# Design review: a minibinder against an EthD domain-containing protein

The target was a bacterial EthD domain-containing protein.

Target sequence: MIKVSVLYPAGASSRFDMDYYLATHIPLVGQRLGAAMKKAEIDQGLAGGAPGAPAPFMAAAHMYFDSVEAFQGAFGPHAAEIMGDLPNFTNAQPVLQISQIRQ

Starting binder sequence: NNEEETTREERLRQAIEVIKEAAKLIKRMIKEAKENGGKDKEELRQKIAILLAAAAQIIYILLQ

Predicted structure:
Amino acid sequence: MIKVSVLYPAGASSRFDMDYYLATHIPLVGQRLGAAMKKAEIDQGLAGGAPGAPAPFMAAAHMYFDSVEAFQGAFGPHAAEIMGDLPNFTNAQPVLQISQIRQ
Amino acid sequence: NNEEETTREERLRQAIEVIKEAAKLIKRMIKEAKENGGKDKEELRQKIAILLAAAAQIIYILLQ
């Protein structure tokens, strides 16, 4: 099982519209990816790991798939549409990571 | 590996669609900025950078 993480870095002028993300963007993703996406976790950043540090990421999405190929197959046909929605909720550059779950 | 080659061609097609969508959105953003009589140029640059960074990562992931 693999995890696809989309992390939205915090910055001086950064914005993230969590209401739009939860009400519109995530439902779009869920409908397009369908059963291939086994689970989704949507996180709002609370704090960083140093005294007084703000969260380094305003938000994060963690989505779970059986394999990289399962993710690519479900996401590929809809990649353009999903990417095109980004400006509607954020001005941050998302950081994408694919991870193998080890435990 | 005909299946691998067919899948690779499909991923390339999907990557091209990502590029086309990014270009379409950037064109629309530029047009809207002009129509708003010089909206914040920094905001326009940031929107374009977001799209290009997202597109690049998505394309790489599809073509792995």

Every structure and binding outcome described here was computed, and nothing was measured experimentally.

## Round 1: A53G

A53G, in the binder's second helix, strengthened predicted binding. Alanine had rested against the target's loop residue Gln93, which glycine only grazed. Removing the methyl group may have let the helix settle more comfortably beside that loop. The change entered the parent sequence.

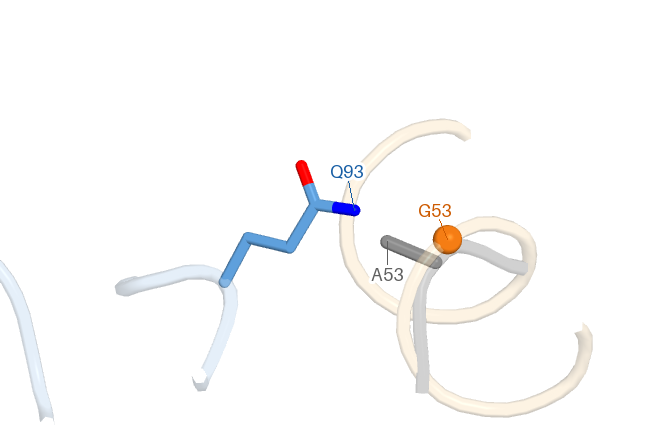
A53G beside target Gln93, with the old side chain in gray, the new one in orange and the target in blue. Here and below, any dashes link polar atoms that lie close in one sampled model; the text follows the consensus of the predictions, so the two can differ.

## Round 2: L51I

L51I left predicted binding about the same and was not kept. This second-helix leucine had only brushed target Met83, whereas isoleucine lay against target Pro87. The two side chains are alike in size and hydrophobicity, which may explain why the shift mattered little.

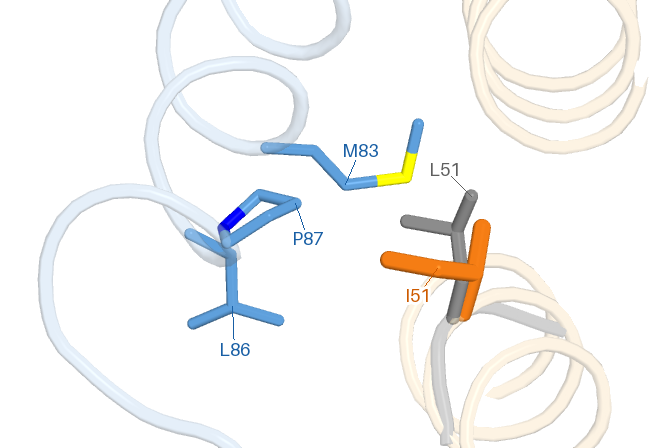
L51I with target Met83, Leu86 and Pro87.

## Round 3: A22W+A55L

With A22W+A55L, predicted binding was much weaker. Both alanines, one in each helix, had been at the edge of contact with target Met83. Tryptophan met target Ala80, Met83 and Gly84 and hydrogen-bonded to the Ala80 backbone, while leucine found no consistent partner. Despite some gains elsewhere, binder Val18 and Glu21 lost target Met83, and binder Met29 lost target Pro87, suggesting that the added bulk displaced the first helix.

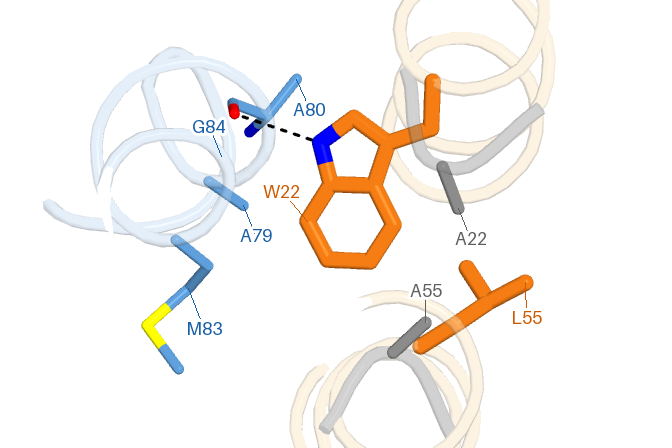
A22W+A55L near target Ala79, Ala80, Met83 and Gly84.

## Round 4: I50E

I50E made no real difference to predicted binding, so the parent sequence stood. In the second helix, isoleucine had covered target Asn91, Ala92 and Gln93, of which glutamate retained only Gln93. New contacts may have compensated: binder Glu21 reached target Gly84, and binder Gln64 formed a backbone hydrogen bond with target Gln72.

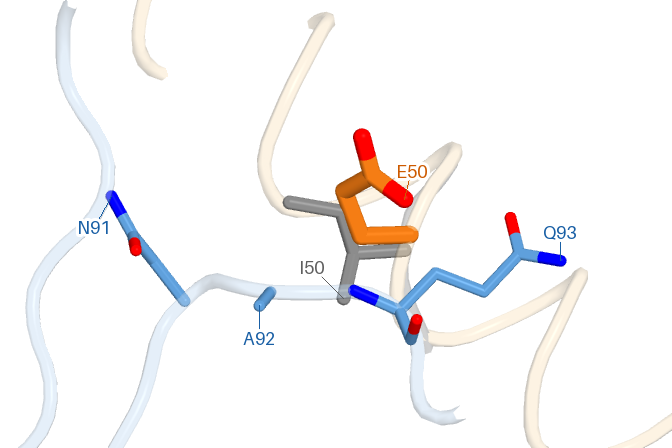
I50E beside target Asn91, Ala92 and Gln93.

## Round 5: E21H+L62Y

E21H+L62Y made the design far less likely to bind, by the model. Histidine, in the first helix, hydrogen-bonded to the backbone of target Ala80 but gave up glutamate's contact with target Met83. Near the binder's C-terminus, where leucine had only skimmed the target, tyrosine lay against target Phe75 and bonded to the backbone of Gln72 and Gly76. Contacts with target Phe71, Pro77 and Pro87 were lost elsewhere, perhaps outweighing the new bonds.

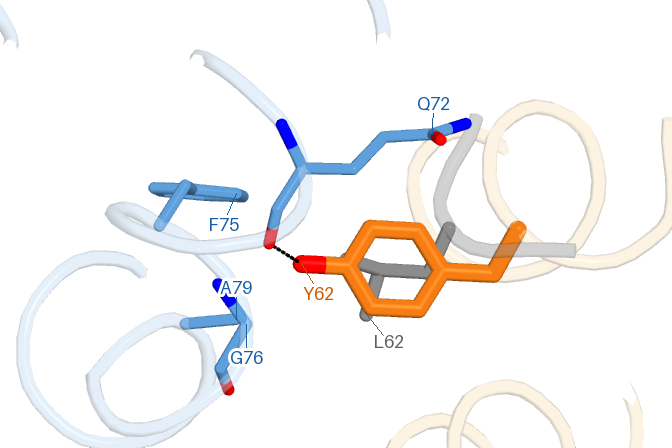
L62Y with target Gln72, Phe75, Gly76 and Ala79.

## Round 6: Q14E+I50N

Q14E+I50N was predicted to strengthen binding, and both changes joined the parent sequence. In the first helix, glutamate sat against target Gly76 and Pro77 just as glutamine had. Asparagine kept isoleucine's contacts with target Ala92 and Gln93 and hydrogen-bonded to the Asn91 backbone, while binder Glu21 gained target Gly84. A short amide plausibly suited this loop, although neither change was tested alone.

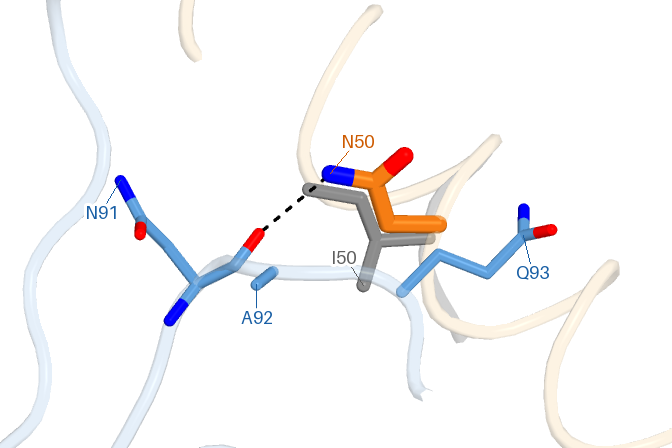
I50N next to target Asn91, Ala92 and Gln93.

## Round 7: A55W+I58L

After A55W+I58L, the design was much less likely to bind, by the model. In the parent's second helix, Ile58 had rested on target Phe75 and Met83, with binder Ala55 just within reach of the latter. The variant could not be placed reliably on the target, so its contacts offered no explanation. Crowding by tryptophan was one possibility, and the altered branching at position 58 another.

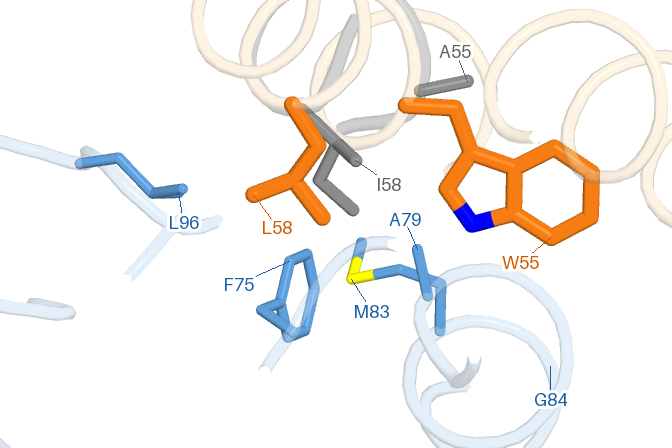
A55W+I58L with target Phe75, Ala79, Met83, Gly84 and Leu96.

## Round 8: E14S+Q57Y

Predicted binding weakened sharply with E14S+Q57Y. Gln57, in the binder's second helix, had hydrogen-bonded to the backbone of target Pro94 and Leu96, and tyrosine touched both without forming either bond. Serine bonded to the backbone of target Gly76 but lost glutamate's contact with Pro77, and binder Leu62 came away from target Phe75. Glutamine's amide can donate and accept hydrogen bonds along a strand edge, so its removal probably contributed.

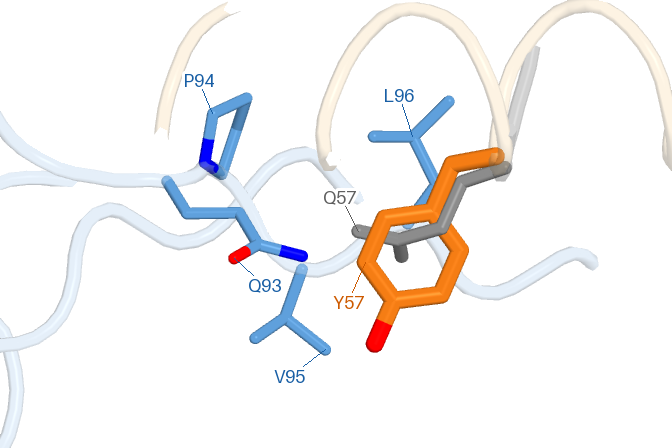
Q57Y beside target Gln93, Pro94, Val95 and Leu96.

## Round 9: E14D+E21Q

E14D+E21Q was roughly neutral for predicted binding and was not carried forward. Aspartate preserved the contacts with target Gly76 and Pro77. Glutamine preserved those with target Ala80, Met83 and Gly84 and added a hydrogen bond to the Ala80 backbone, while binder Met29 lost target Pro87. The negative charge at binder position 21 thus appeared dispensable.

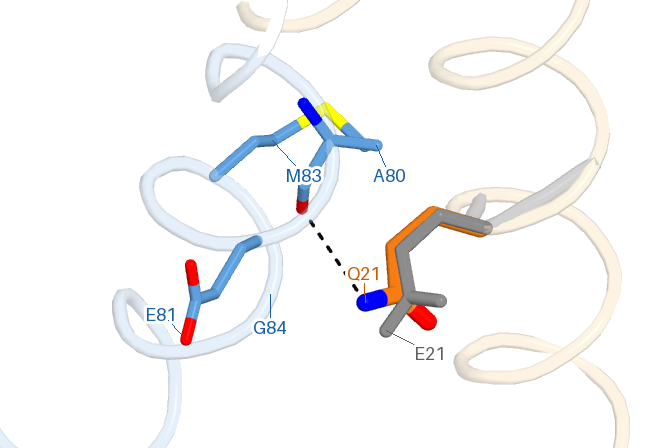
E21Q with target Ala80, Glu81, Met83 and Gly84.

## Round 10: E14W+E21F

E14W+E21F was predicted to weaken binding greatly. Tryptophan added target Gly73 to the existing contacts with Gly76 and Pro77, while phenylalanine kept target Ala80 and Gly84 but missed Met83. Binder Leu62 also lost target Phe75. Two large rings on the first helix may have been too much for close packing against a target helix rich in glycine and alanine.

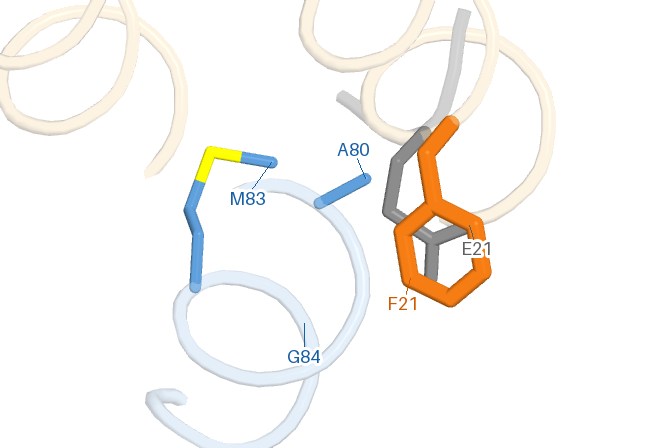
E21F near target Ala80, Met83 and Gly84.

## Round 11: L25S+Q57M

Predicted binding was weaker with L25S+Q57M. The first-helix leucine had spanned target Gly84 and Pro87, whereas serine scarcely reached Gly84. Methionine lay against target Gln93 and Leu96 but could not reproduce glutamine's hydrogen bonds to the backbone. The binder gained contacts at target Asn91, yet its Arg11 lost target Gln72 and its Leu62 lost target Phe75. Either the reduced nonpolar packing or the missing bonds could have been responsible.

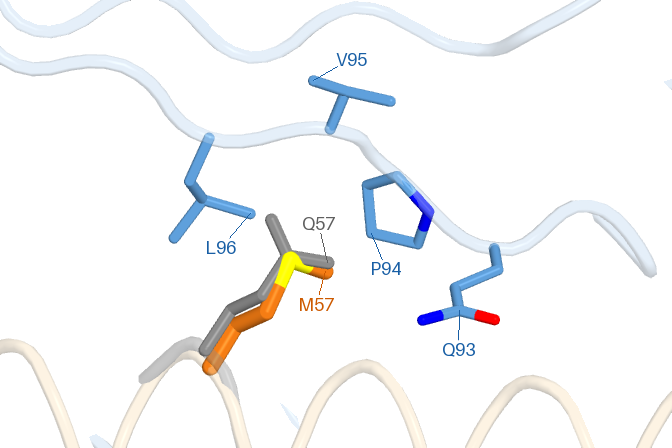
Q57M alongside target Gln93, Pro94, Val95 and Leu96.

## Round 12: A22I+I61M

A22I+I61M left the design less likely to bind, by the model. Isoleucine made fuller contact with target Met83 than alanine had. Near the end of the second helix, methionine retained the contacts with target Phe71, Leu96 and Ile98 and the backbone hydrogen bond with Gln72. The contacts did not explain the decline, though crowding at binder position 22 or methionine's flexibility might.

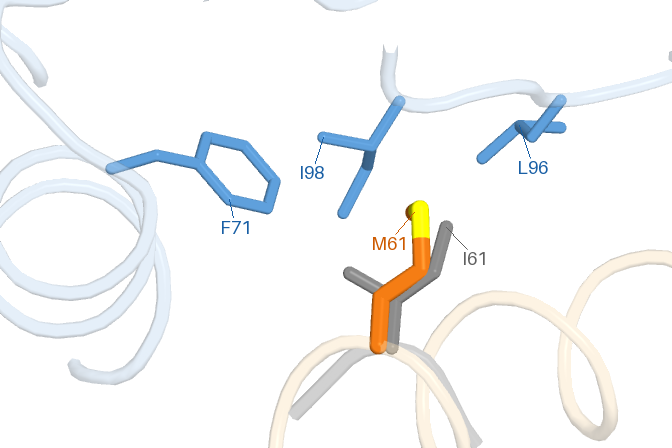
I61M with target Phe71, Leu96 and Ile98.

## Round 13: I58F+I61H

I58F+I61H gave far weaker predicted binding. Phenylalanine extended beyond isoleucine's partners, target Phe75 and Met83, to Ala79, Ile82, Leu86 and Leu96. Histidine kept target Leu96, Ile98 and the backbone bond with Gln72 but lost Phe71. A polar ring may have been a poor match for that hydrophobic patch, and phenylalanine's wider reach may have reflected crowding.

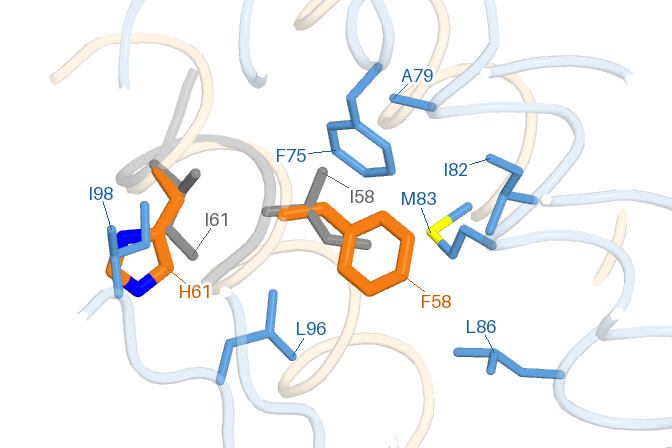
I58F+I61H among target Phe75, Ala79, Ile82, Met83, Leu86, Leu96 and Ile98.

## Round 14: E21M+N50G

With E21M+N50G, predicted binding was stronger, and this design became the parent sequence. Methionine met the same target residues as glutamate, Ala80, Met83 and Gly84, with a nonpolar side chain. Glycine gave up asparagine's bond to the backbone of target Asn91 and only skirted the loop. However, binder Glu43 and Gln46 now hydrogen-bonded to target Asn91 and binder Lys47 leaned against it, although binder Leu62 lost target Phe75. A better hydrophobic match, a closer approach to the loop, or both could explain the gain.

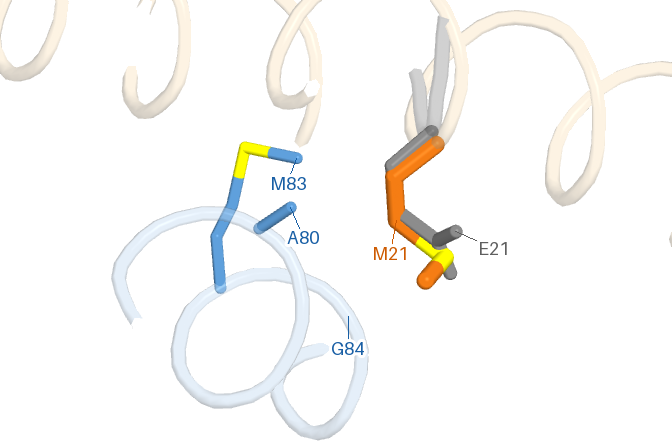
E21M beside target Ala80, Met83 and Gly84.

## Round 15: M21F+Q46K

Predicted binding held about level with M21F+Q46K, and the parent sequence was retained. Phenylalanine kept methionine's contacts, including target Met83, so a ring here seemed tolerable in this setting. In the second helix, lysine traded glutamine's hydrogen bond with target Asn91 for one to the Ala12 backbone, while touching Ser13 and Asn91. Binder Leu25 and Lys47 also gained target Pro87, without evident benefit.

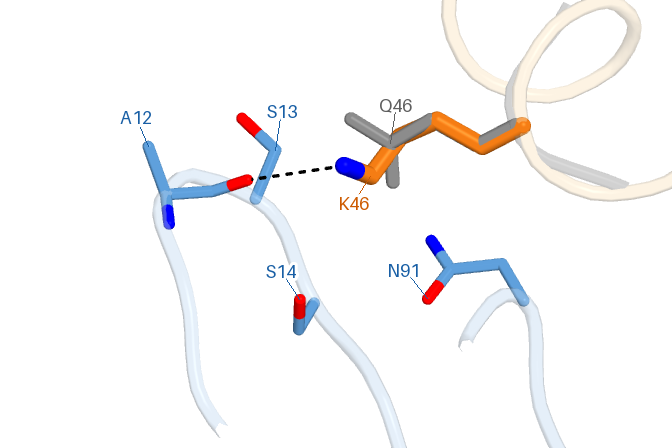
Q46K with target Ala12, Ser13, Ser14 and Asn91.

## Round 16: E14D+Q46K

E14D+Q46K was about as likely to bind as the parent sequence, by the model, and was not adopted. Aspartate matched glutamate's contacts with target Gly76 and Pro77, and lysine again moved its hydrogen bond from target Asn91 to the Ala12 backbone. Each change had now appeared in two neutral pairs, suggesting that both were tolerated.

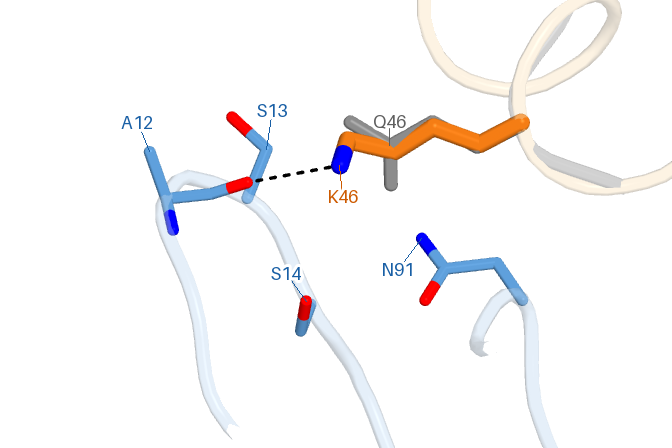
Q46K near target Ala12, Ser13, Ser14 and Asn91.

## Round 17: Q46T+Q57W

Q46T+Q57W was predicted to weaken binding. The shorter threonine still touched target Asn91 but no longer hydrogen-bonded to it. Tryptophan exchanged glutamine's bonds to the backbone of target Pro94 and Leu96 for packing against Phe71, Leu96 and Ile98, while binder Ile61 lost target Leu96. Both changes removed hydrogen bonds, and the ring may also have competed for the isoleucine's space.

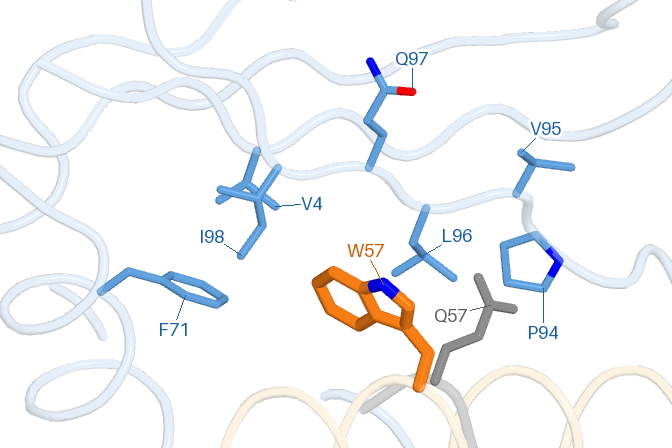
Q57W among target Val4, Phe71 and Pro94 through Ile98.

## Round 18: Q57A+L62K

Q57A+L62K weakened predicted binding by a wide margin. Alanine lacked glutamine's hydrogen bonds and hardly reached target Leu96. Where leucine had rested against target Gly76, lysine bonded to that residue's backbone, and binder Ile61 lost target Phe71. Losing the amide and placing a charge beside a largely nonpolar surface were both plausible costs.

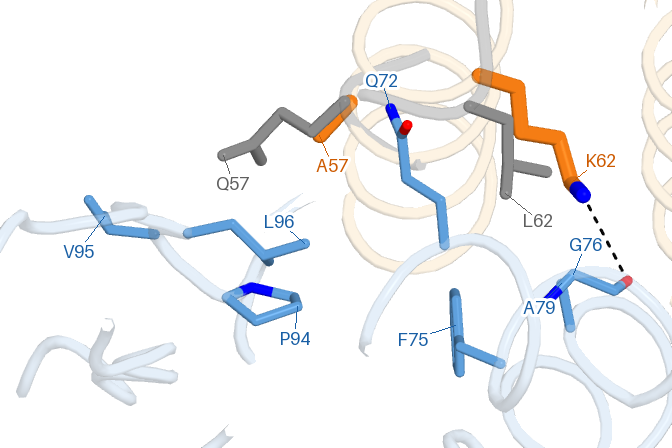
Q57A+L62K with target Gln72, Phe75, Gly76, Ala79 and Pro94 through Leu96.

## The final design: Q14E+E21M+I50G+A53G

The best design came from round 14, and its predicted binding was far stronger than that of the starting binder. Its interface was modelled with confidence and included a salt bridge from binder Glu43 to target Arg15, although binder Lys47 brought a like charge close to the same arginine.

Final binder sequence: NNEEETTREERLREAIEVIKMAAKLIKRMIKEAKENGGKDKEELRQKIAGLLGAAAQIIYILLQ

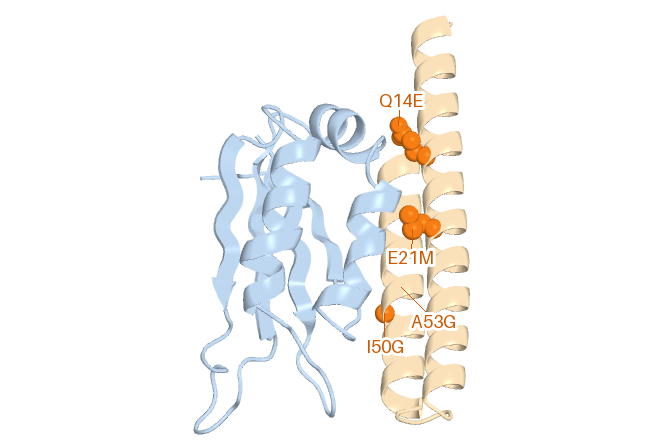
The final complex, with the target in pale blue, the binder in pale orange and the side chains that differ from the start as orange spheres.

## What the predictions favored

The predictions favored aliphatic side chains over the target's hydrophobic surface: binder Ile58 on target Phe75 and Met83, binder Ile61 on target Phe71, Leu96 and Ile98, and binder Val18, Met21, Leu25 and Met29 along the target helix from Ala79 to Pro87. They also favored glutamine at binder position 57, bonded to the backbone of target Pro94 and Leu96. Every design that replaced it had weaker predicted binding, though each carried a second change.

Opposite the target loop from Asn91 to Gln93, the preferred design had glycine at binder positions 50 and 53, with polar side chains at 43 and 46 reaching target Asn91. Of the retained changes, only A53G was predicted to help on its own. Binder position 14 accepted either acidic residue, and position 21 tolerated both polar and nonpolar ones.

The predictions argued against added bulk at binder positions 22 and 55, replacing either isoleucine at 58 or 61, tyrosine or lysine at 62, serine at 14 or 25, and tryptophan at 14, all on the evidence of paired changes. Extra contacts or hydrogen bonds from a large new side chain were a poor guide to stronger predicted binding.